User: The target is the transcriptional regulator MraZ from Actinomycetota, possibly just one domain of it.

Target sequence: MFLGEFQHSLDAKGRIILPSKIRSELESGLVITRAPDGCLWVMARADFYAWADRLRERARMGDPRWRDVLRFIFSGAHEDRPDRQGRISVPEHLREHAGLEREVTIAGADDRIEVWKRERWEERRAAAAARMGEDLGDLGF

Starting binder: GKEERKKALQKLYKELDKKMGEEYEKYLAFVAEAAKKGMDPKIAQKIANKYMAPAAKYLNLMLDVDEALQ

Predicted complex (target, then binder):
């Protein structure tokens, strides 16, 4: 389980340091991929393939939309392992997908971590907070 | 109860499917326009990926709902 929010930097070689709290769960191997919501997911290798198997099962239902999503995810996937300093390399196409610049946010999301452009993370947090208040108002709270 | 929860999840699935379809149509429209204009395939793919990401978001949520219906 991954929890918390961390402010980090993308270095000149396109690497980020994983928070020490989460390195042990990822040191045996990880996958970085394009996330559906415009960030990057970093998952333990086993968790990625289990999740991918769920997608493959849905794609067998014959819906071409699920097959296109599967192709989108796998064509962007990159296997890596943290180096001795706990860094992982983020390929250029993944940096471009997430719009990553020097300032990044690493956020825990239960079974994975997410890597966000800092400004975009803050915008999505603000939008989520506003939506939560709106939903509660609709219920009369 | 259990039956009401199941019906609520099925309703949510339908709503997610509708939203996904709306985003997927934007993706398809872009791909068709890019092909018509003879856009550089590499550039077209980068832009198509940006349109695909929102559609993929809804499909991932549908996967979670489907699992909850198990």
């Amino acid at each position: 389980m991954f929890l918390g929010e961390f402010q980090h930097s993308l270095d000149a070689k396109g690497r980020i340091i994983l928070p020490s709290k989460i390195r042990s769960e990822l040191e045996s191997g990880l996958v970085i991929t394009r996330a559906p919501d415009g960030c990057l997911w970093v998952m333990a290798r086993a968790d990625f393939y289990a999740w991918a198997d769920r997608l493959r099962e849905r794609a067998r239902m014959g819906d071409p939309r699920w097959r296109d999503v599967l192709r989108f995810i796998f064509s962007g996937a990159h296997e890596d392992r943290p180096d001795r300093q706990g860094r992982i390399s983020v390929p250029e196409h993944l940096r471009e997908h997430a719009g990553l610049e020097r300032e990044v946010t690493i956020a825990g999301a239960d079974d994975r971590i997410e890597v966000w452009k800092r400004e975009r993370w803050e915008e999505r947090r603000a939008a989520a907070a506003a939506r939560m208040g709106e939903d509660l108002g609709d219920l009369g709270f | 109860g259990k039956e009401e929860r199941k019906k609520a999840l099925q309703k949510l699935y339908k709503e997610l499917d509708k939203k996904m379809g709306e985003e997927y149509e934007k993706y398809l429209a872009f791909v068709a326009e890019a092909a018509k204009k003879g856009m550089d395939p590499k550039i077209a793919q980068k832009i198509a990926n940006k349109y695909m990401a929102p559609a993929a978001k809804y499909l991932n949520l549908m996967l979670d709902v489907d699992e909850a219906l198990q």

Advisor: The structures are computed rather than measured, so every effect on binding described here is a prediction.

User: What happens with glutamate in place of Leu63, on the binder's second helix?

Advisor: Leu63 has no contacts to speak of, since the starting binder has no reliable placement on the target. The variant ranks lower and is dropped. Trading a hydrophobic side chain for a negative charge leaves the placement uncertain, so no contact explains the decline.

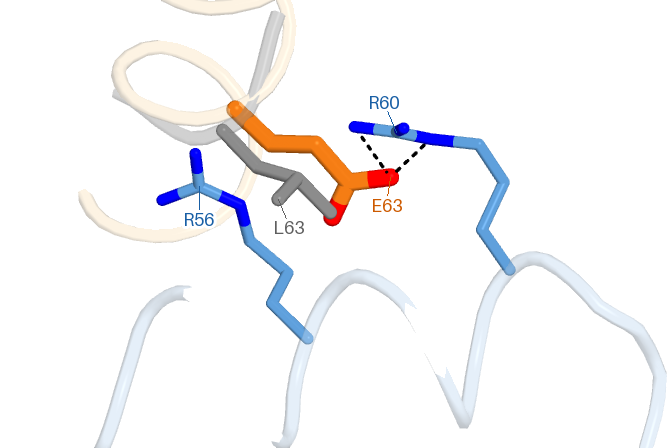
Glutamate in place of Leu63 near target Arg56 and Arg60, with the old binder overlaid on the new pose, the old side chain gray, the new one orange and target residues blue. The close-ups each come from a single predicted structure, whose polar contacts are dashed; the text follows the consensus of the predictions, so the two can differ.

User: How about arginine in place of Ala56, on the same helix?

Advisor: Ala56 also lacks a known partner. This replacement ranks worse than the starting design. The long, positively charged side chain finds no dependable site, and alanine stays.

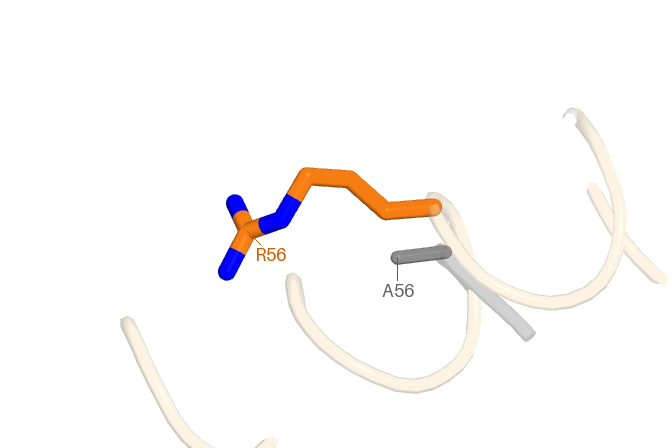
Arginine in place of Ala56, with the old binder overlaid on the new pose and no target residue near enough to draw.

User: And tryptophan in place of Tyr24, on the first helix?

Advisor: What Tyr24 touches in the starting design is unknown. Tryptophan comes out behind in the prediction. It offers a larger ring and gives up the hydroxyl, but without a settled pose neither difference can be blamed.

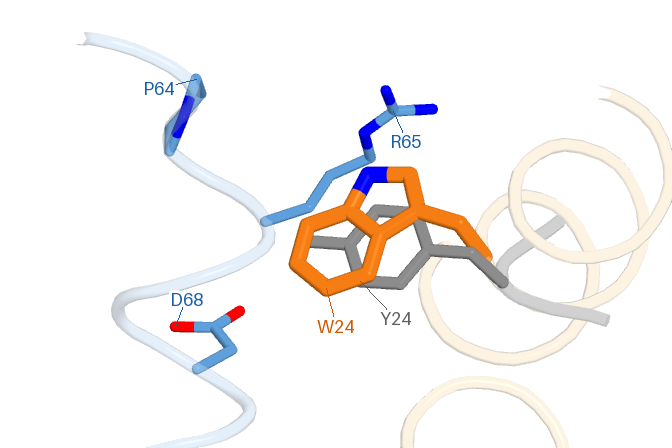
Tryptophan in place of Tyr24, with target Pro64, Arg65 and Asp68.

User: What does tyrosine in place of Asp17 do?

Advisor: Asp17, on the binder's first helix, has no established contact. The design ranks lower with tyrosine. Exchanging the charge for an aromatic ring leaves the docking unresolved, and the starting design remains the current lead.

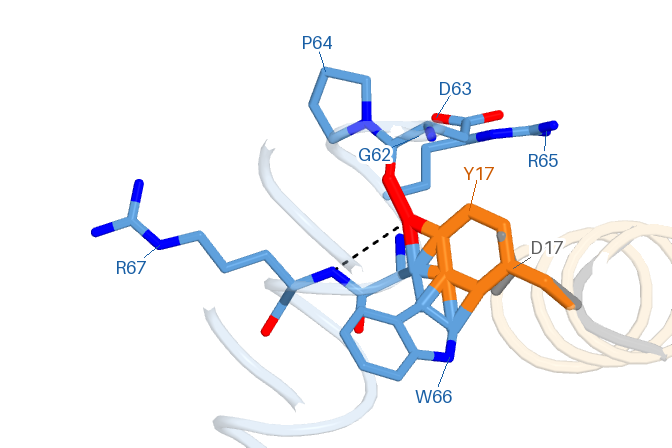
Tyrosine in place of Asp17 beside target Gly62 through Arg67, with the old binder overlaid on the new pose.

User: The next round pairs alanine in place of Tyr24 with glutamine in place of Leu59. How does it fare?

Advisor: These residues sit on different binder helices, and neither has a defined partner. The pair ranks worse and is set aside. Both replacements remove hydrophobic surface, but the pose stays uncertain and their effects cannot be separated.

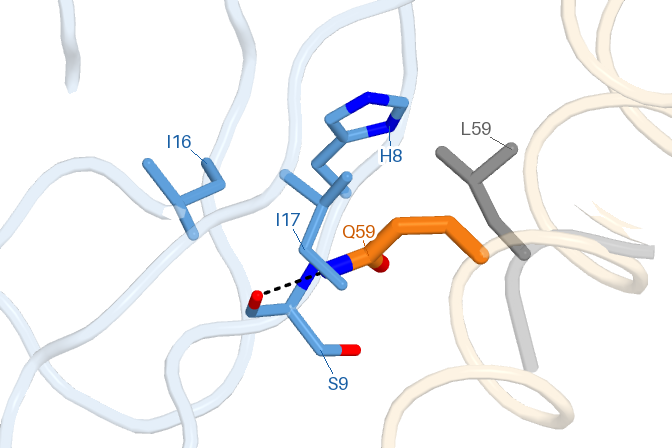
Glutamine in place of Leu59 near target His8, Ser9, Ile16 and Ile17, with the old binder overlaid on the new pose.

User: What about tryptophan in place of Leu63?

Advisor: Leu63 is still without identifiable contacts. Tryptophan ranks below it. Like glutamate at this position, the big ring fails to settle the binder anywhere, so there is no structural explanation to offer.

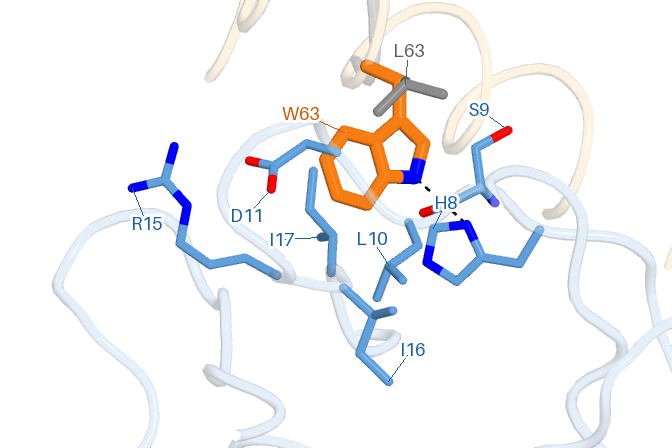
Tryptophan in place of Leu63 near target His8 through Asp11 and Arg15 through Ile17, with the old binder overlaid on the new pose.

User: And phenylalanine in place of Ala56?

Advisor: Ala56 brings only a methyl group and no known contact. With phenylalanine, the modelled interaction gets far stronger, and this variant becomes the current lead. The binder now has a well-defined pose, with the ring nestled against the target's Ala35 on a strand, Pro36 in a loop, and Val69, Phe72 and Ile73 on a helix. These form a hydrophobic pocket that a flat, nonpolar ring probably fills well. Alanine would leave it mostly empty, and arginine would bring a charge into it.

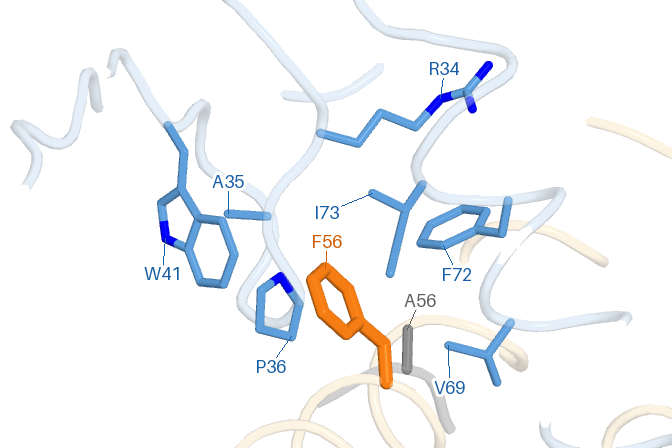
Phenylalanine in place of Ala56, with target Arg34, Ala35, Pro36, Trp41, Val69, Phe72 and Ile73.

User: How does glutamine in place of Met52 compare?

Advisor: Met52 lies one helical turn from the binder's Phe56 and rests against target Asp68, Val69 and Phe72. The variant ranks far worse, so methionine stays. The binder no longer docks reliably. Glutamine is similar in length, which suggests that the trouble is its polar amide, a poor match for the valine and phenylalanine.

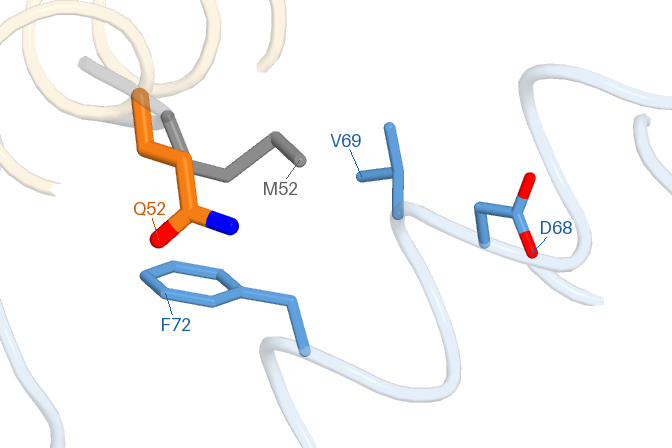
Glutamine in place of Met52, with target Asp68, Val69 and Phe72.

User: What happens with phenylalanine in place of Met62?

Advisor: Met62, farther along the second helix, leans on target Trp66. Phenylalanine comes out far behind in the prediction. It keeps that contact and reaches target Arg58, while binder Leu59 gains contact with target Trp51 and Leu55, and binder Asn60 hydrogen-bonds to that Trp51. However, the binder's Phe56 loses target Ile73, its Met20 loses target Arg65, and its Asp17 loses a salt bridge to target Arg60. The rigid ring may shift the whole binder, costing more than the new contacts return.

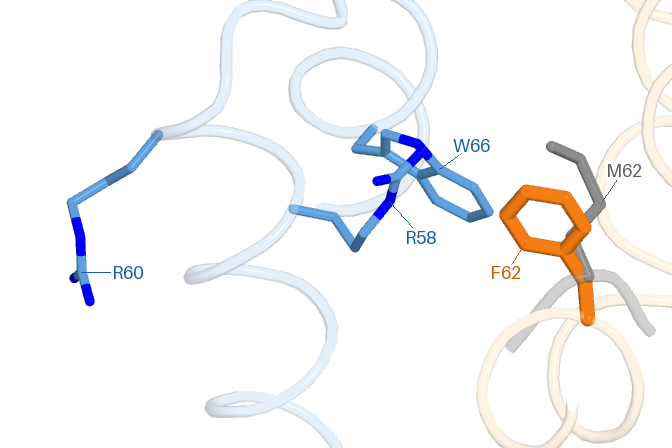
Phenylalanine in place of Met62, with target Arg58, Arg60 and Trp66.

User: And alanine in place of Tyr24, on its own?

Advisor: In the current lead, Tyr24 lies against target Arg65 and Asp68 and hydrogen-bonds to the aspartate. The predicted interaction becomes far weaker with alanine, and tyrosine is retained. The defined pose disappears. A methyl group supplies neither the ring's surface nor its hydroxyl, which likely help hold the first helix on the target.

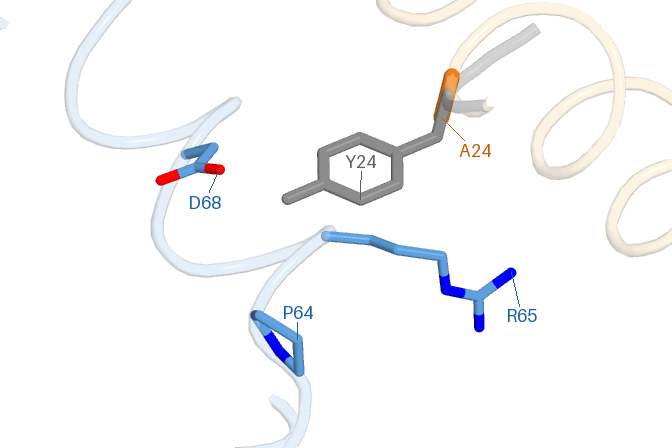
Alanine in place of Tyr24 with target Pro64, Arg65 and Asp68, the variant overlaid on the earlier design's pose.

User: What about methionine in place of Leu12?

Advisor: Leu12, on the first helix, makes no persistent contact with the target. The ranking is essentially unchanged, and the current lead keeps leucine. Methionine finds no lasting partner either, as might be expected of a conservative swap outside the interface.

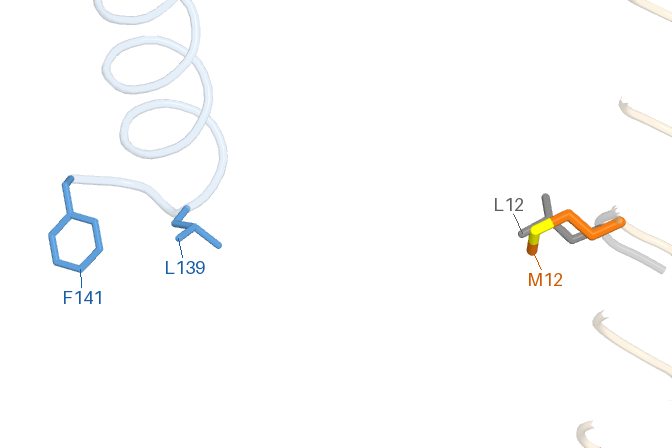
Methionine in place of Leu12, with target Leu139 and Phe141.

User: This round combines glutamate in place of Gly21 with leucine in place of Ala53. What is the result?

Advisor: The binder's Gly21 only grazes target Arg65, and its Ala53 just brushes target Phe72. Together the replacements rank higher, and both are carried forward. Glu21 forms a salt bridge with Arg65, while Leu53 fits against Phe72 and target His97.

Elsewhere, binder Tyr13 gains a hydrogen bond to target Arg58, and binder Leu59 meets target Leu55. The binder's Asp17, Met20 and Leu63 lose their links to target Arg60, Trp66 and Arg58, respectively. Each replacement plausibly fills a gap with suitable chemistry, an acid facing arginine and a hydrocarbon facing rings, but neither can be credited alone.

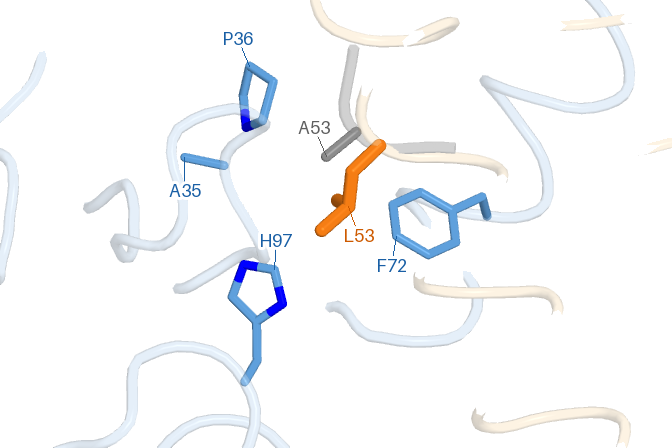
Leucine in place of Ala53, with target Ala35, Pro36, Phe72 and His97.

User: How about tyrosine in place of Met20 together with valine in place of Phe56?

Advisor: Binder Met20 touches target Arg65. Phe56 now sits among the target's Ala35, Pro36, Trp41, Trp51, Val69, Phe72 and Ile73. This combination ranks far lower and is discarded. No trustworthy pose remains. Valine is probably too short for the pocket and is less suited to a helix, though the tyrosine may share responsibility.

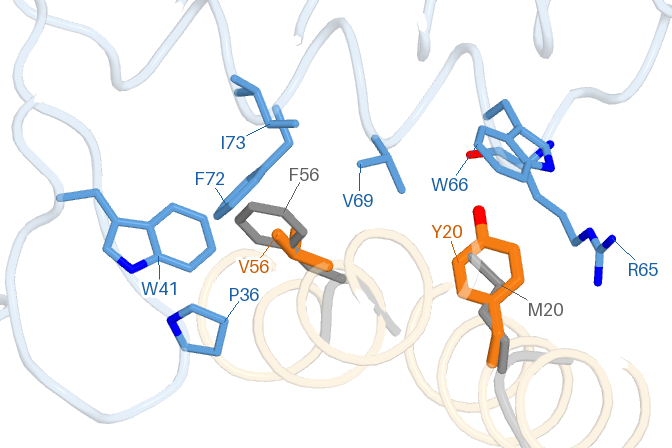
Valine in place of Phe56 and tyrosine in place of Met20, with target Pro36, Trp41, Arg65, Trp66, Val69, Phe72 and Ile73.

User: What does phenylalanine in place of Met20 do?

Advisor: Met20 lies along target Arg65. The modelled interaction gets weaker, so the current lead stands. The ring keeps Arg65 and adds target Val69, and binder Asp17 and Leu63 regain target Arg60 and Arg58, respectively. But hydrogen bonds disappear between binder Tyr13 and target Arg58 and, through the backbone, between binder Asp17 and target Arg65. Binder Met62 also leaves target Trp66. Flexible methionine seems to accommodate this surface better than a stiff ring does.

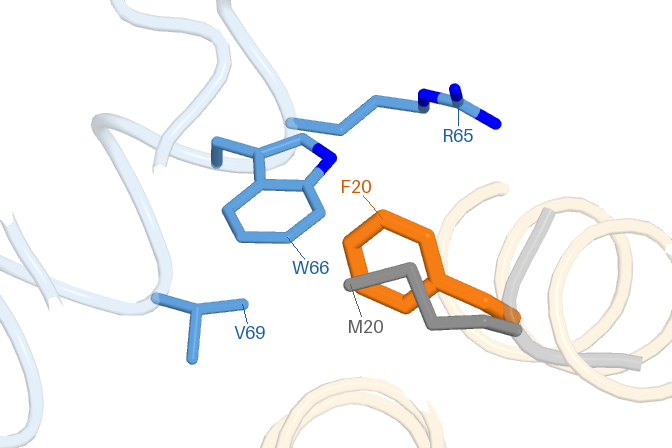
Phenylalanine in place of Met20, with target Arg65, Trp66 and Val69.

User: And lysine in place of Phe56 with alanine in place of Met62?

Advisor: The binder's Phe56 occupies the hydrophobic pocket, and its Met62 rests on target Trp66. The pair comes out far behind in the prediction and is not kept. The binder's placement becomes uncertain again. Lysine would put a charge among nonpolar residues, and alanine would offer Trp66 less surface, but this round cannot apportion the loss.

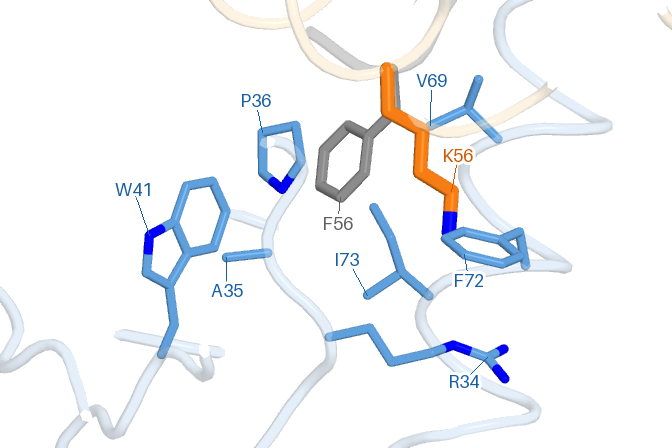
Lysine in place of Phe56 with target Arg34, Ala35, Pro36, Trp41, Val69, Phe72 and Ile73, the variant overlaid on the earlier design's pose.

User: What happens with alanine in place of Leu59?

Advisor: Leu59, roughly a turn beyond the binder's Phe56, contacts target Leu55, Trp66 and Val69. Alanine ranks better, making this the current lead. Of those partners it keeps only Trp66, and binder Met20 regains contact with the same tryptophan. Leucine may have crowded this spot, with the smaller, helix-friendly alanine letting its neighbors settle more comfortably.

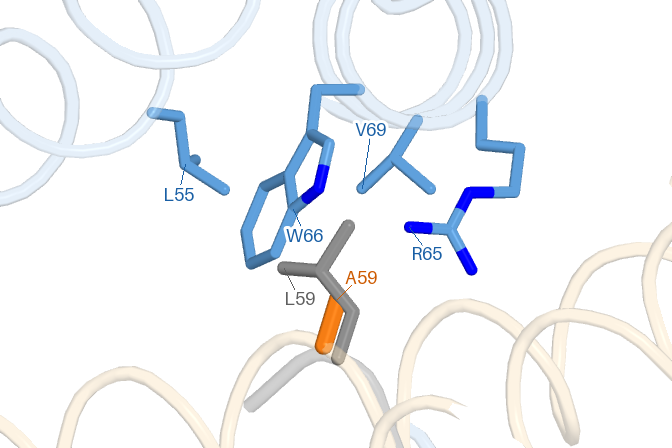
Alanine in place of Leu59, with target Leu55, Arg65, Trp66 and Val69.

User: Which design is best overall?

Advisor: It is the one carrying Glu21, Leu53, Phe56 and Ala59. It ranks far higher than the starting design, and its interface is predicted with confidence.

Final binder: GKEERKKALQKLYKELDKKMEEEYEKYLAFVAEAAKKGMDPKIAQKIANKYMLPAFKYANLMLDVDEALQ

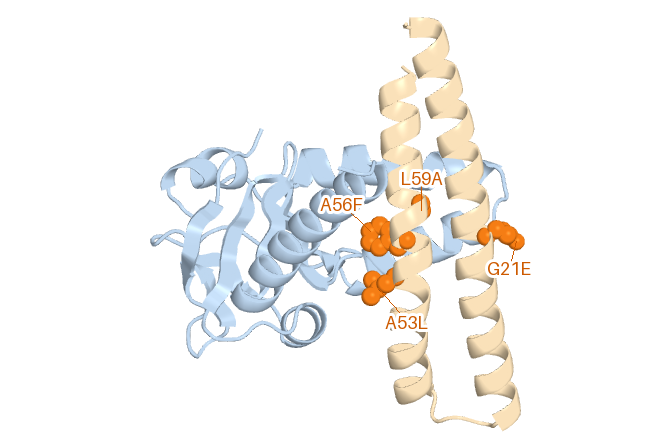
The whole final complex, with the target pale blue, the binder pale orange and the side chains that differ from the start shown as orange spheres.

User: What does this target want from a binder?

Advisor: Above all, the predictions favor a nonpolar aromatic anchor at binder position 56, where phenylalanine fills the pocket between target Pro36, Trp41, Trp51 and the helix bearing Phe72. Hydrophobic neighbors surround it, with methionine at 52 and leucine at 53 both touching that Phe72. Around target Trp66, the favored binder residues are a small alanine at 59, flexible methionines at 20 and 62, and leucine at 63.

The rim calls for polar partners. Binder Tyr24 provides a ring and a hydrogen bond to target Asp68, and binder Asp17 and Glu21 pair with target Arg65. Other modelled links, not tested individually, join binder Tyr13 and Asp66 to target Arg58, binder Glu67 to target Arg54, binder Lys46 to target Glu96, and binder Asn60 to target Trp51.

The predictions argue against small or charged side chains at binder position 56, a polar amide at 52, trimming Tyr24, and phenylalanine at 20 or 62. Bulk appears useful where the target has room for it, while beside its Trp66 a smaller or more flexible side chain is favored.